The target is a helix-turn-helix transcriptional regulator from Comamonadaceae.

Target sequence: MERTFSTSEEPTPEERAASSFRMLEAACREAGHFITGDGRVTDEAVAGLLGIAKDTLANWRAEGKGPRHYRIGIKGGRVTYRLDDLARWIESTRDDGPC

Starting binder, a nanobody numbered straight along its chain: QVQLVESGGGLVQAGGSLRLSCAASGNIFYANAWGWYRQTPGSQRELVATISALLRFIAGNTNYVDSVKGRFTISGDNAKNTVYLQMSSLKPEDTAVYYCNLKLFDPDLDEFYNYWGQGTQVTVSS

In silico complex, binder last:
């Protein structure tokens, strides 16, 4: 189904997450960030997309905050993020307005 | 169908303050970044300040051209779909037309578009 956002309707949380995923893909293309075949990016790319310092993102990981992350490889391996997890996390942190 | 409307410009003496506002109409759910730019006759439009909108200003990263650091502050209000430029310690060289910019993702086309306001004149007299 083609995704359409109407100016007269509020998107559902799932629709917002799906659109945010595609927005993150577009932002990666503009910035030249590599996206793996399974939709993963580096912590440097995530920091750039969020407009925060890489150290801030690392602190969030250490505090158990921020987007879900994965470690790949041997002990002390590289940190990766899935863009779909990032999109969902972004939408969970957005101020969607008061109840 | 997004439209940006700037307000708050005018005449002010050097050392004075002004607050510019930029309100968006239409759907800006996928706003990426807002910016303020300024332009004098015969010159290219200059970036003044930007603010990330991706996290709805919660962790917003700001950036300023060096000539305004410490004097100007960009901020946003999600409830009003509005960004502001608080200008303090104004100088005659700040005289320009100030333009609001919104970088917005269109989910139907998978593209970013930049929207611009009409501009508001700021004149700083010595």
């Amino acid at each position: 189904m083609e995704r359409t956002f109407s100016t007269s309707e509020e998107p559902t949380p799932e629709e917002r997450a799906a659109s945010s995923f595609r927005m993150l893909e577009a932002a990666c293309r503009e910035a030249g960030h590599f996206i793996t075949g399974d939709g993963r990016v580096t912590d440097e790319a995530v920091a750039g997309l969020l407009g925060i310092a890489k150290d801030t993102l690392a602190n969030w990981r250490a505090e158990g905050k921020g987007p879900r992350h994965y470690r790949i490889g041997i002990k002390g391996g590289r940190v990766t993020y899935r863009l779909d997890d990032l999109a969902r996390w972004i939408e969970s942190t957005r101020d969607d307005g008061p109840c | 169908q997004v439209q940006l409307v700037e307000s708050g410009g005018g005449l002010v003496q050097a050392g004075g303050s002004l607050r510019l506002s930029c309100a968006a109409s239409g759907n800006i759910f996928y706003a990426n970044a807002w910016g303020w730019y300024r332009q004098t006759p015969g010159s290219q439009r200059e970036l003044v300040a930007t603010i990330s909108a991706l996290l709805r200003f919660i962790a917003g990263n700001t950036n300023y051209v060096d000539s305004v650091k410490g004097r100007f502050t960009i901020s946003g209000d999600n409830a009003k779909n509005t960004v502001y430029l608080q200008m303090s310690s104004l100088k005659p060289e700040d005289t320009a037309v100030y333009y609001c910019n919104l970088k917005l993702f269109d989910p139907d086309l998978d593209e970013f578009y930049n929207y611009w306001g009409q501009g508001t004149q700021v004149t700083v007299s010595s």

Nothing here was measured in a laboratory; the structures and the binding effects alike are computational predictions.

## Trial 1: R56->D with D108->V

Here R56->D was examined together with D108->V. Binding to the target was predicted to be greatly diminished by the pair, so the running best stayed as it was. In CDR2, the binder's R56 had lain against the target's R94, two like charges side by side. In CDR3, D108 had only brushed the target's F5. An acid facing R94 looks sensible on charge alone, but the model could not place this variant reliably, and the contacts don't explain why.

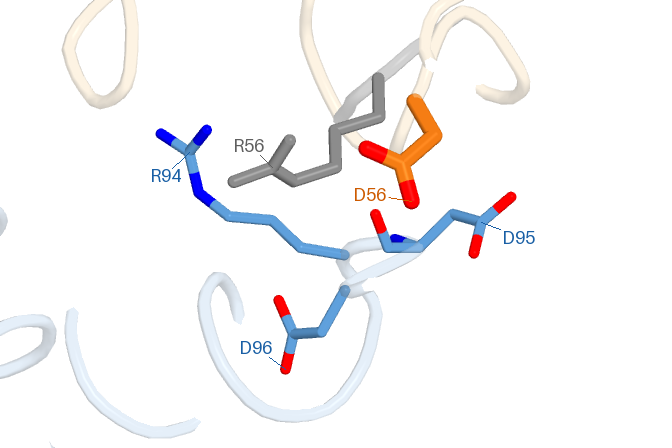
Close-up of R56->D laid onto the earlier design's pose, with the old side chain gray, the new one orange, and target residues R94, D95 and D96 blue. These views use one predicted model apiece and draw its polar contacts as dashes; only those that persist from model to model count as bonds in the text.

## Trial 2: F29->W with D110->E

For the variant with F29->W and D110->E, we'd have expected binding to be about on par with the running best's, and the pair was not carried forward. F29, in CDR1, had packed on the target's P11 and R16, while its backbone hydrogen-bonded to R94. W29 kept R16 and the backbone bond but lost P11. In CDR3, E110 kept both the packing and the salt bridge that D110 had made with the target's R22. Binder residue N61 lost its packing on G51. Each substitution preserved the character of its side chain, aromatic or acidic, which probably explains the small effect.

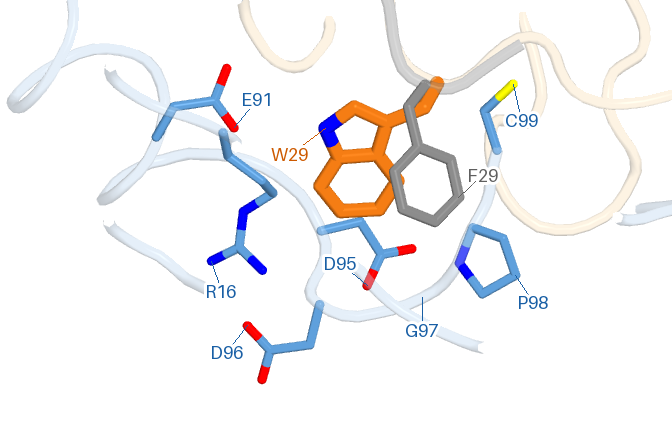
Close-up of F29->W near target residues R16, E91, D95 and D96.

## Trial 3: I28->T with L55->G

If the binder was edited by I28->T and L55->G, it was predicted to bind far less strongly. The running best was kept. I28, in CDR1, had no steady contact with the target. L55, in CDR2, had packed on the target's L50 and W89. Glycine has no side chain to fill that greasy spot, a likely reason for the loss, although the two substitutions were never separated and the variant had no dependable pose.

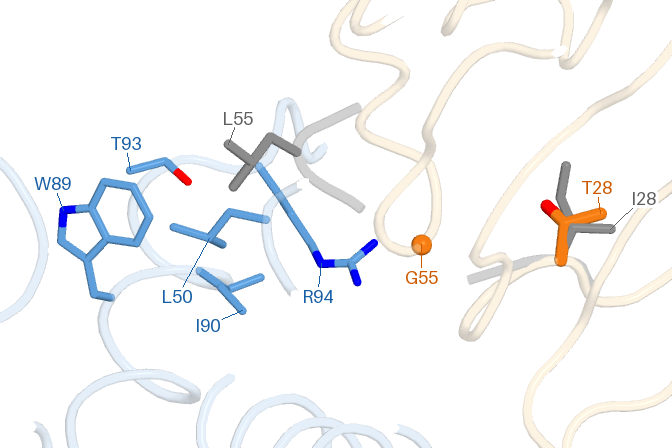
Close-up of L55->G and I28->T laid onto the earlier design's pose, near target residues L50, W89, I90, T93 and R94.

## Trial 4: N27->Y with F112->N

The variant with N27->Y and F112->N was annotated, by prediction, as strongly affinity-lowering, and it was set aside. N27, in CDR1, had just grazed the target's E9. F112, in CDR3, had packed on M23, A26, A27 and E30 of the target. Asparagine is smaller and polar, so it probably suits that largely hydrophobic surface poorly. Again, the model offered no pose to trust, and the pair can't be split.

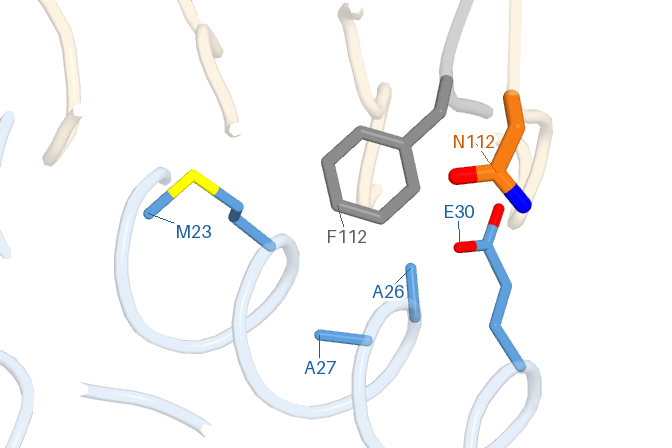
Close-up of F112->N laid onto the earlier design's pose, near target residues M23, A26, A27 and E30.

## Trial 5: S52->A with F112->Y

Here S52->A was examined with F112->Y. Binding was predicted to be diminished by them, plainly but not drastically, and the running best stood. Y112 still packed on the target's M23, A26 and A27, and its side chain gained a hydrogen bond to the backbone of M23, but the packing on E30 was gone. In CDR2, S52 had only touched L50 lightly, and A52 did little more, against L50 and G51. These contacts give no clear reason for the drop.

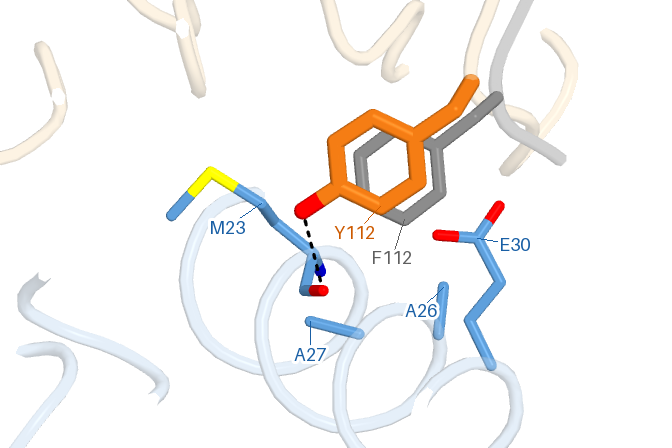
Close-up of F112->Y near target residues M23, A26, A27 and E30.

## Trial 6: S52->N

For the S52->N variant, we'd have expected binding to be stronger than the running best's, so N52 was carried forward. Where S52 had only a light touch on L50, the N52 side chain hydrogen-bonded to the backbone of the target's L49 and packed on G51. The longer polar side chain probably helped by making that bond. This substitution was made alone, so the predicted gain belongs to it.

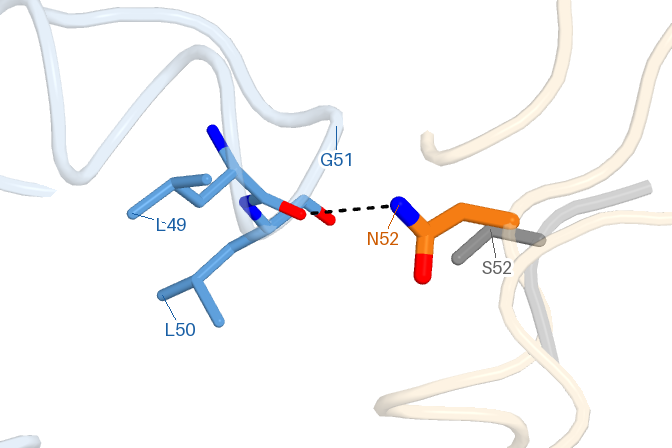
Close-up of S52->N near target residues L49, L50 and G51.

## Trial 7: F57->I with F105->M

If the running best was edited by F57->I and F105->M, it was predicted to bind far less strongly, and neither was kept. F57, in CDR2, had no steady contact with the target. F105, in CDR3, had packed on the target's R22 and M23. Methionine is hydrophobic too, but it lacks the aromatic ring, which may matter here. With no reliable pose for the variant, that remains a guess.

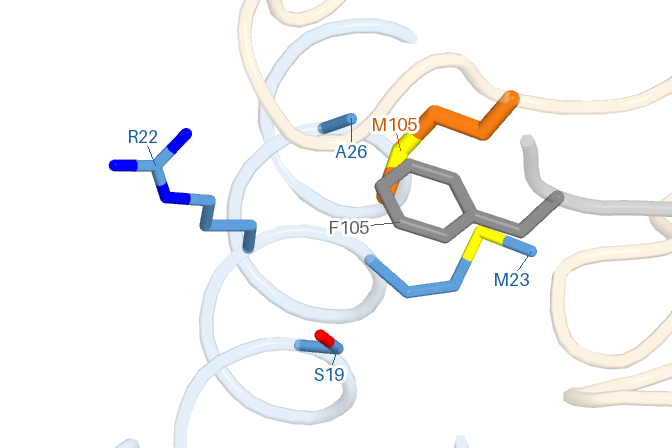
Close-up of F105->M near target residues S19, R22, M23 and A26.

## Trial 8: F29->R

Variant F29->R was annotated, by prediction, as affinity-enhancing, and R29 joined the running best. The new side chain formed salt bridges with the target's E91 and D95 and still packed on R16, while the backbone bond to R94 survived. It also sat near two like charges, R16 and R94. The acidic partners probably outweighed that repulsion. Elsewhere, F105 gained packing on A26.

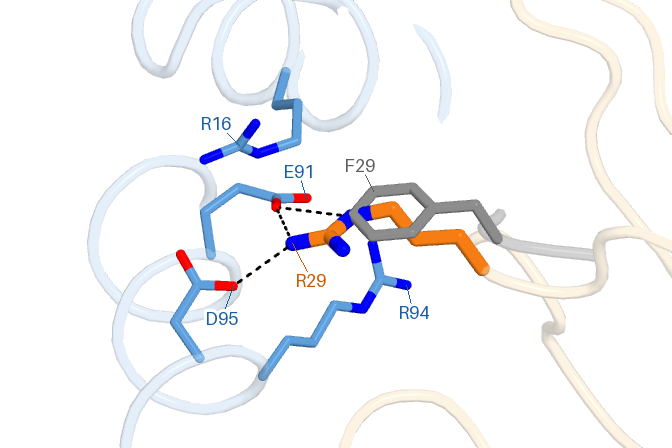
Close-up of F29->R near target residues R16, E91, R94 and D95.

## Trial 9: N52->S with F105->W

Here N52->S was examined with F105->W. Binding was predicted to be greatly diminished by the pair, and the running best was retained. The first substitution restored the original serine, giving up the bond to the backbone of L49. The second put a larger aromatic in place of F105, which had packed on the target's R22, M23 and A26. The bulk of tryptophan may have been too much there, but the pose was unreliable and the shares of blame are unknown.

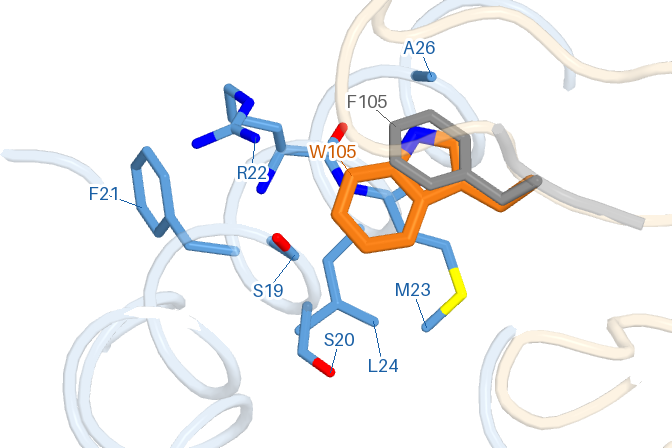
Close-up of F105->W laid onto the earlier design's pose, near target residues S19, R22, M23 and A26.

## Trial 10: R29->K with N52->T

For the variant with R29->K and N52->T, we'd have expected binding to be far weaker than the running best's, so both originals stayed. K29 kept the salt bridge with the target's E91 but lost the one with D95 and the backbone bond to R94. T52 still packed on G51 but lost its bond to the backbone of L49. Positive charge alone apparently didn't preserve the contacts of R29, though both positions lost something.

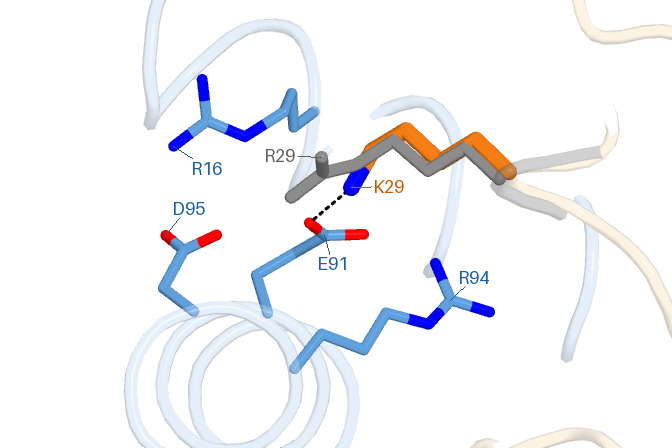
Close-up of R29->K near target residues R16, E91, R94 and D95.

## Trial 11: L54->H with D110->L

If the running best was edited by L54->H and D110->L, it was predicted to bind less strongly, and the pair was dropped. L54, in CDR2, had packed on the target's M23, L50 and I90; H54 kept only M23, and the backbone bond to R94 disappeared. L110 still packed on R22, but an uncharged side chain cannot form the salt bridge D110 had made. The backbone bond from P107 to R22 was lost as well. Either substitution could have contributed.

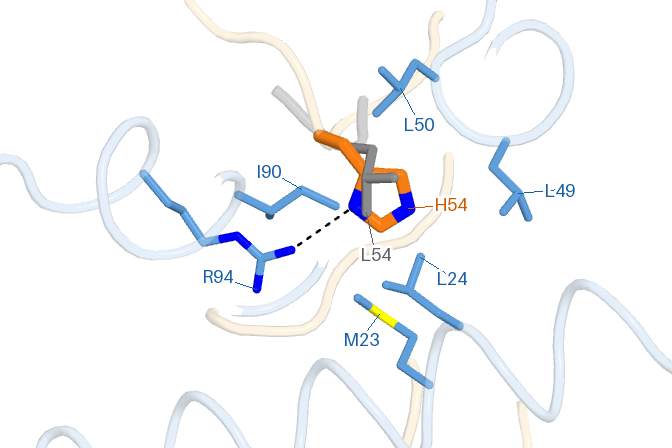
Close-up of L54->H near target residues M23, L50, I90 and R94.

## Trial 12: R56->Q with I58->R

The variant with R56->Q and I58->R was annotated, by prediction, as affinity-enhancing, and both were carried forward. Q56 kept its packing on the target's R94 but lost the side-chain bond to that residue's backbone. I58, in CDR2, had made no steady contact; the R58 side chain hydrogen-bonded to the backbone of T93. R29 and Y30 also gained packing on R94, and Y30 on S20. The new bond from R58 probably helped, but the pair was not separated.

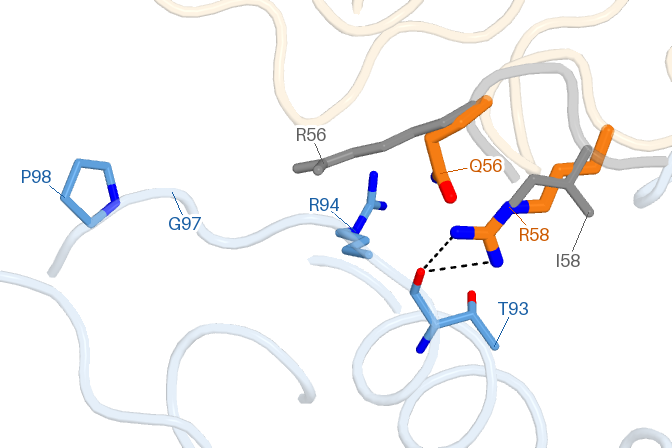
Close-up of R56->Q and I58->R near target residues T93, R94, G97 and P98.

## Trial 13: R29->G with F112->K

Here R29->G was examined with F112->K. Binding was predicted to be greatly diminished by them, and the running best held. R29 had by now paired with the target's E91 and D96, and glycine offers no charge to do so. F112 had packed on M23, A26, A27 and E30, where lysine would bring a charge to mostly greasy surroundings. Either change could plausibly hurt, but no trustworthy pose was available to show how.

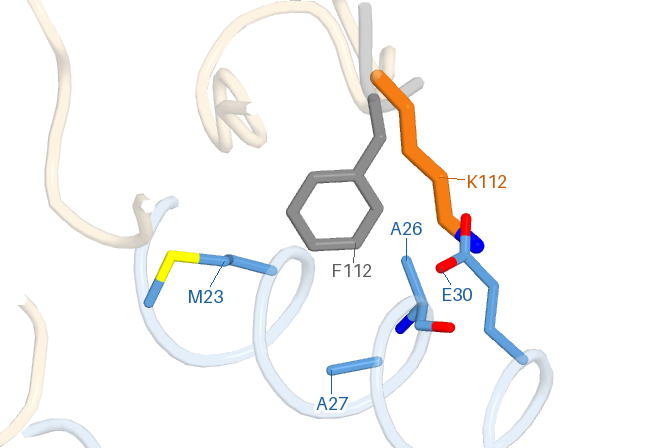
Close-up of F112->K laid onto the earlier design's pose, near target residues M23, A26, A27 and E30.

## Trial 14: N32->L with P107->E

For the variant with N32->L and P107->E, we'd have expected binding to be stronger than the running best's, and both were carried forward. In CDR3, the E107 side chain hydrogen-bonded to the target's S19 and packed on it, while the backbone bond to R22 remained. In CDR1, N32 had no steady contact, and L32 merely skimmed A27. Side chains of Y30 and Q56 gained bonds to the backbones of R16 and D95, though Y30 lost its packing on R94. The polar contact with S19 probably contributed, but L32 cannot be ruled out.

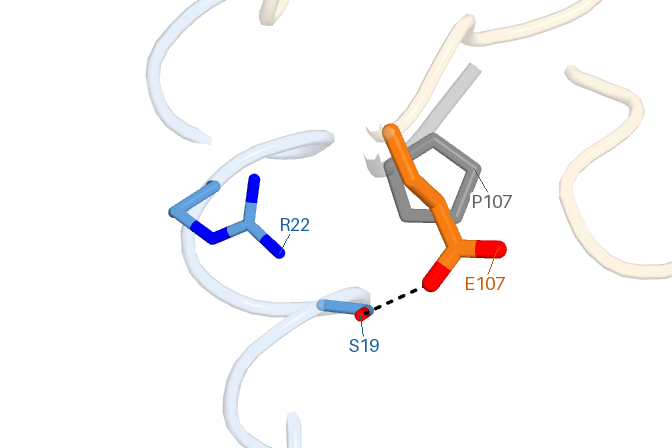
Close-up of P107->E near target residues S19 and R22.

## Trial 15: F105->P

If the running best was edited by F105->P, it was predicted to bind far less strongly, so F105 stayed. Its packing on the target's R22, M23 and A26 shrank to a faint touch on M23. The whole pose shifted: R29 lost its packing on R16 and its salt bridge with D96, and Y30 lost M23. Proline is smaller and not aromatic, so it probably couldn't fill the same place. Here the predicted loss rests on one substitution.

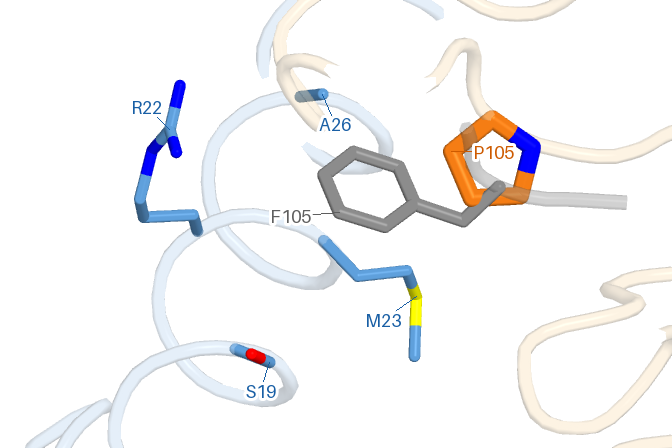
Close-up of F105->P near target residues S19, R22, M23 and A26.

## Trial 16: F105->V with F112->I

The variant with F105->V and F112->I was annotated, by prediction, as strongly affinity-lowering, and was not carried forward. V105 kept only M23 of its three target contacts. I112 packed on A26 and E30 but lost M23 and A27. L32 gained packing on M23 and A27, and N61 on I52, while Y30 lost its bond to the backbone of R16 and E107 its bond to S19. Both replacements were hydrophobic but smaller and without a ring, which probably cost contact.

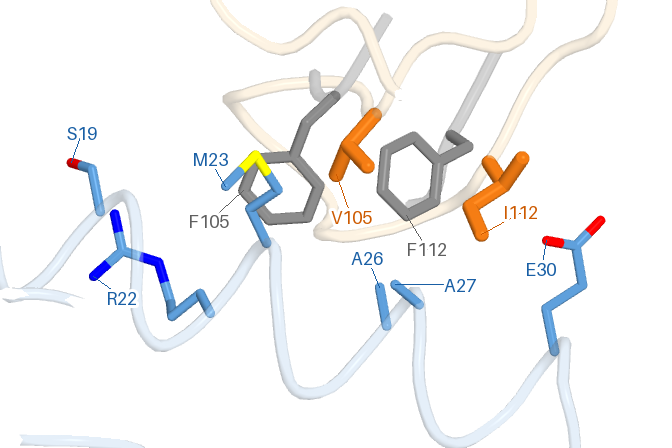
Close-up of F112->I and F105->V near target residues R22, M23, A26, A27 and E30.

## The overall best

The overall best was the design from trial 14, carrying F29->R, N32->L, S52->N, R56->Q, I58->R and P107->E. It was predicted to bind far more strongly than the start.

Final binder sequence: QVQLVESGGGLVQAGGSLRLSCAASGNIRYALAWGWYRQTPGSQRELVATINALLQFRAGNTNYVDSVKGRFTISGDNAKNTVYLQMSSLKPEDTAVYYCNLKLFDEDLDEFYNYWGQGTQVTVSS

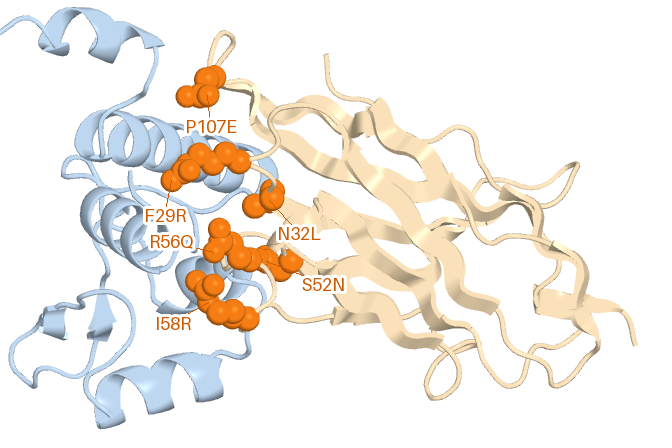
The whole final complex, with the target pale blue, the binder pale orange, and the side chains that differ from the start shown as orange spheres.

## What this target wants from a binder

The predictions favored phenylalanine at binder position 105, against the target's R22, M23 and A26. Methionine, tryptophan, valine and proline all fared far worse, though only proline was tried alone. Phenylalanine was also favored at 112, against M23, A26 and A27: tyrosine did worse, and asparagine, lysine and isoleucine far worse, always alongside another substitution. Leucines at 54 and 55 appeared to suit the greasy patch around L50, W89 and I90, again on paired evidence.

At 29, the predictions favored arginine, near the acids E91, D95 and D96. It improved on phenylalanine by itself, while lysine and glycine came in losing pairs. Asparagine at 52, reaching the backbone of L49, was the other gain clearly due to one substitution. An acid at 110 seemed worth keeping opposite R22, since glutamate was tolerated and leucine appeared in a weaker pair. Glutamine at 56 with arginine at 58, and leucine at 32 with glutamate at 107, were favored only as pairs.

What the predictions advised against was trimming or replacing the two CDR3 phenylalanines, emptying the leucine patch, or giving up the arginine at 29.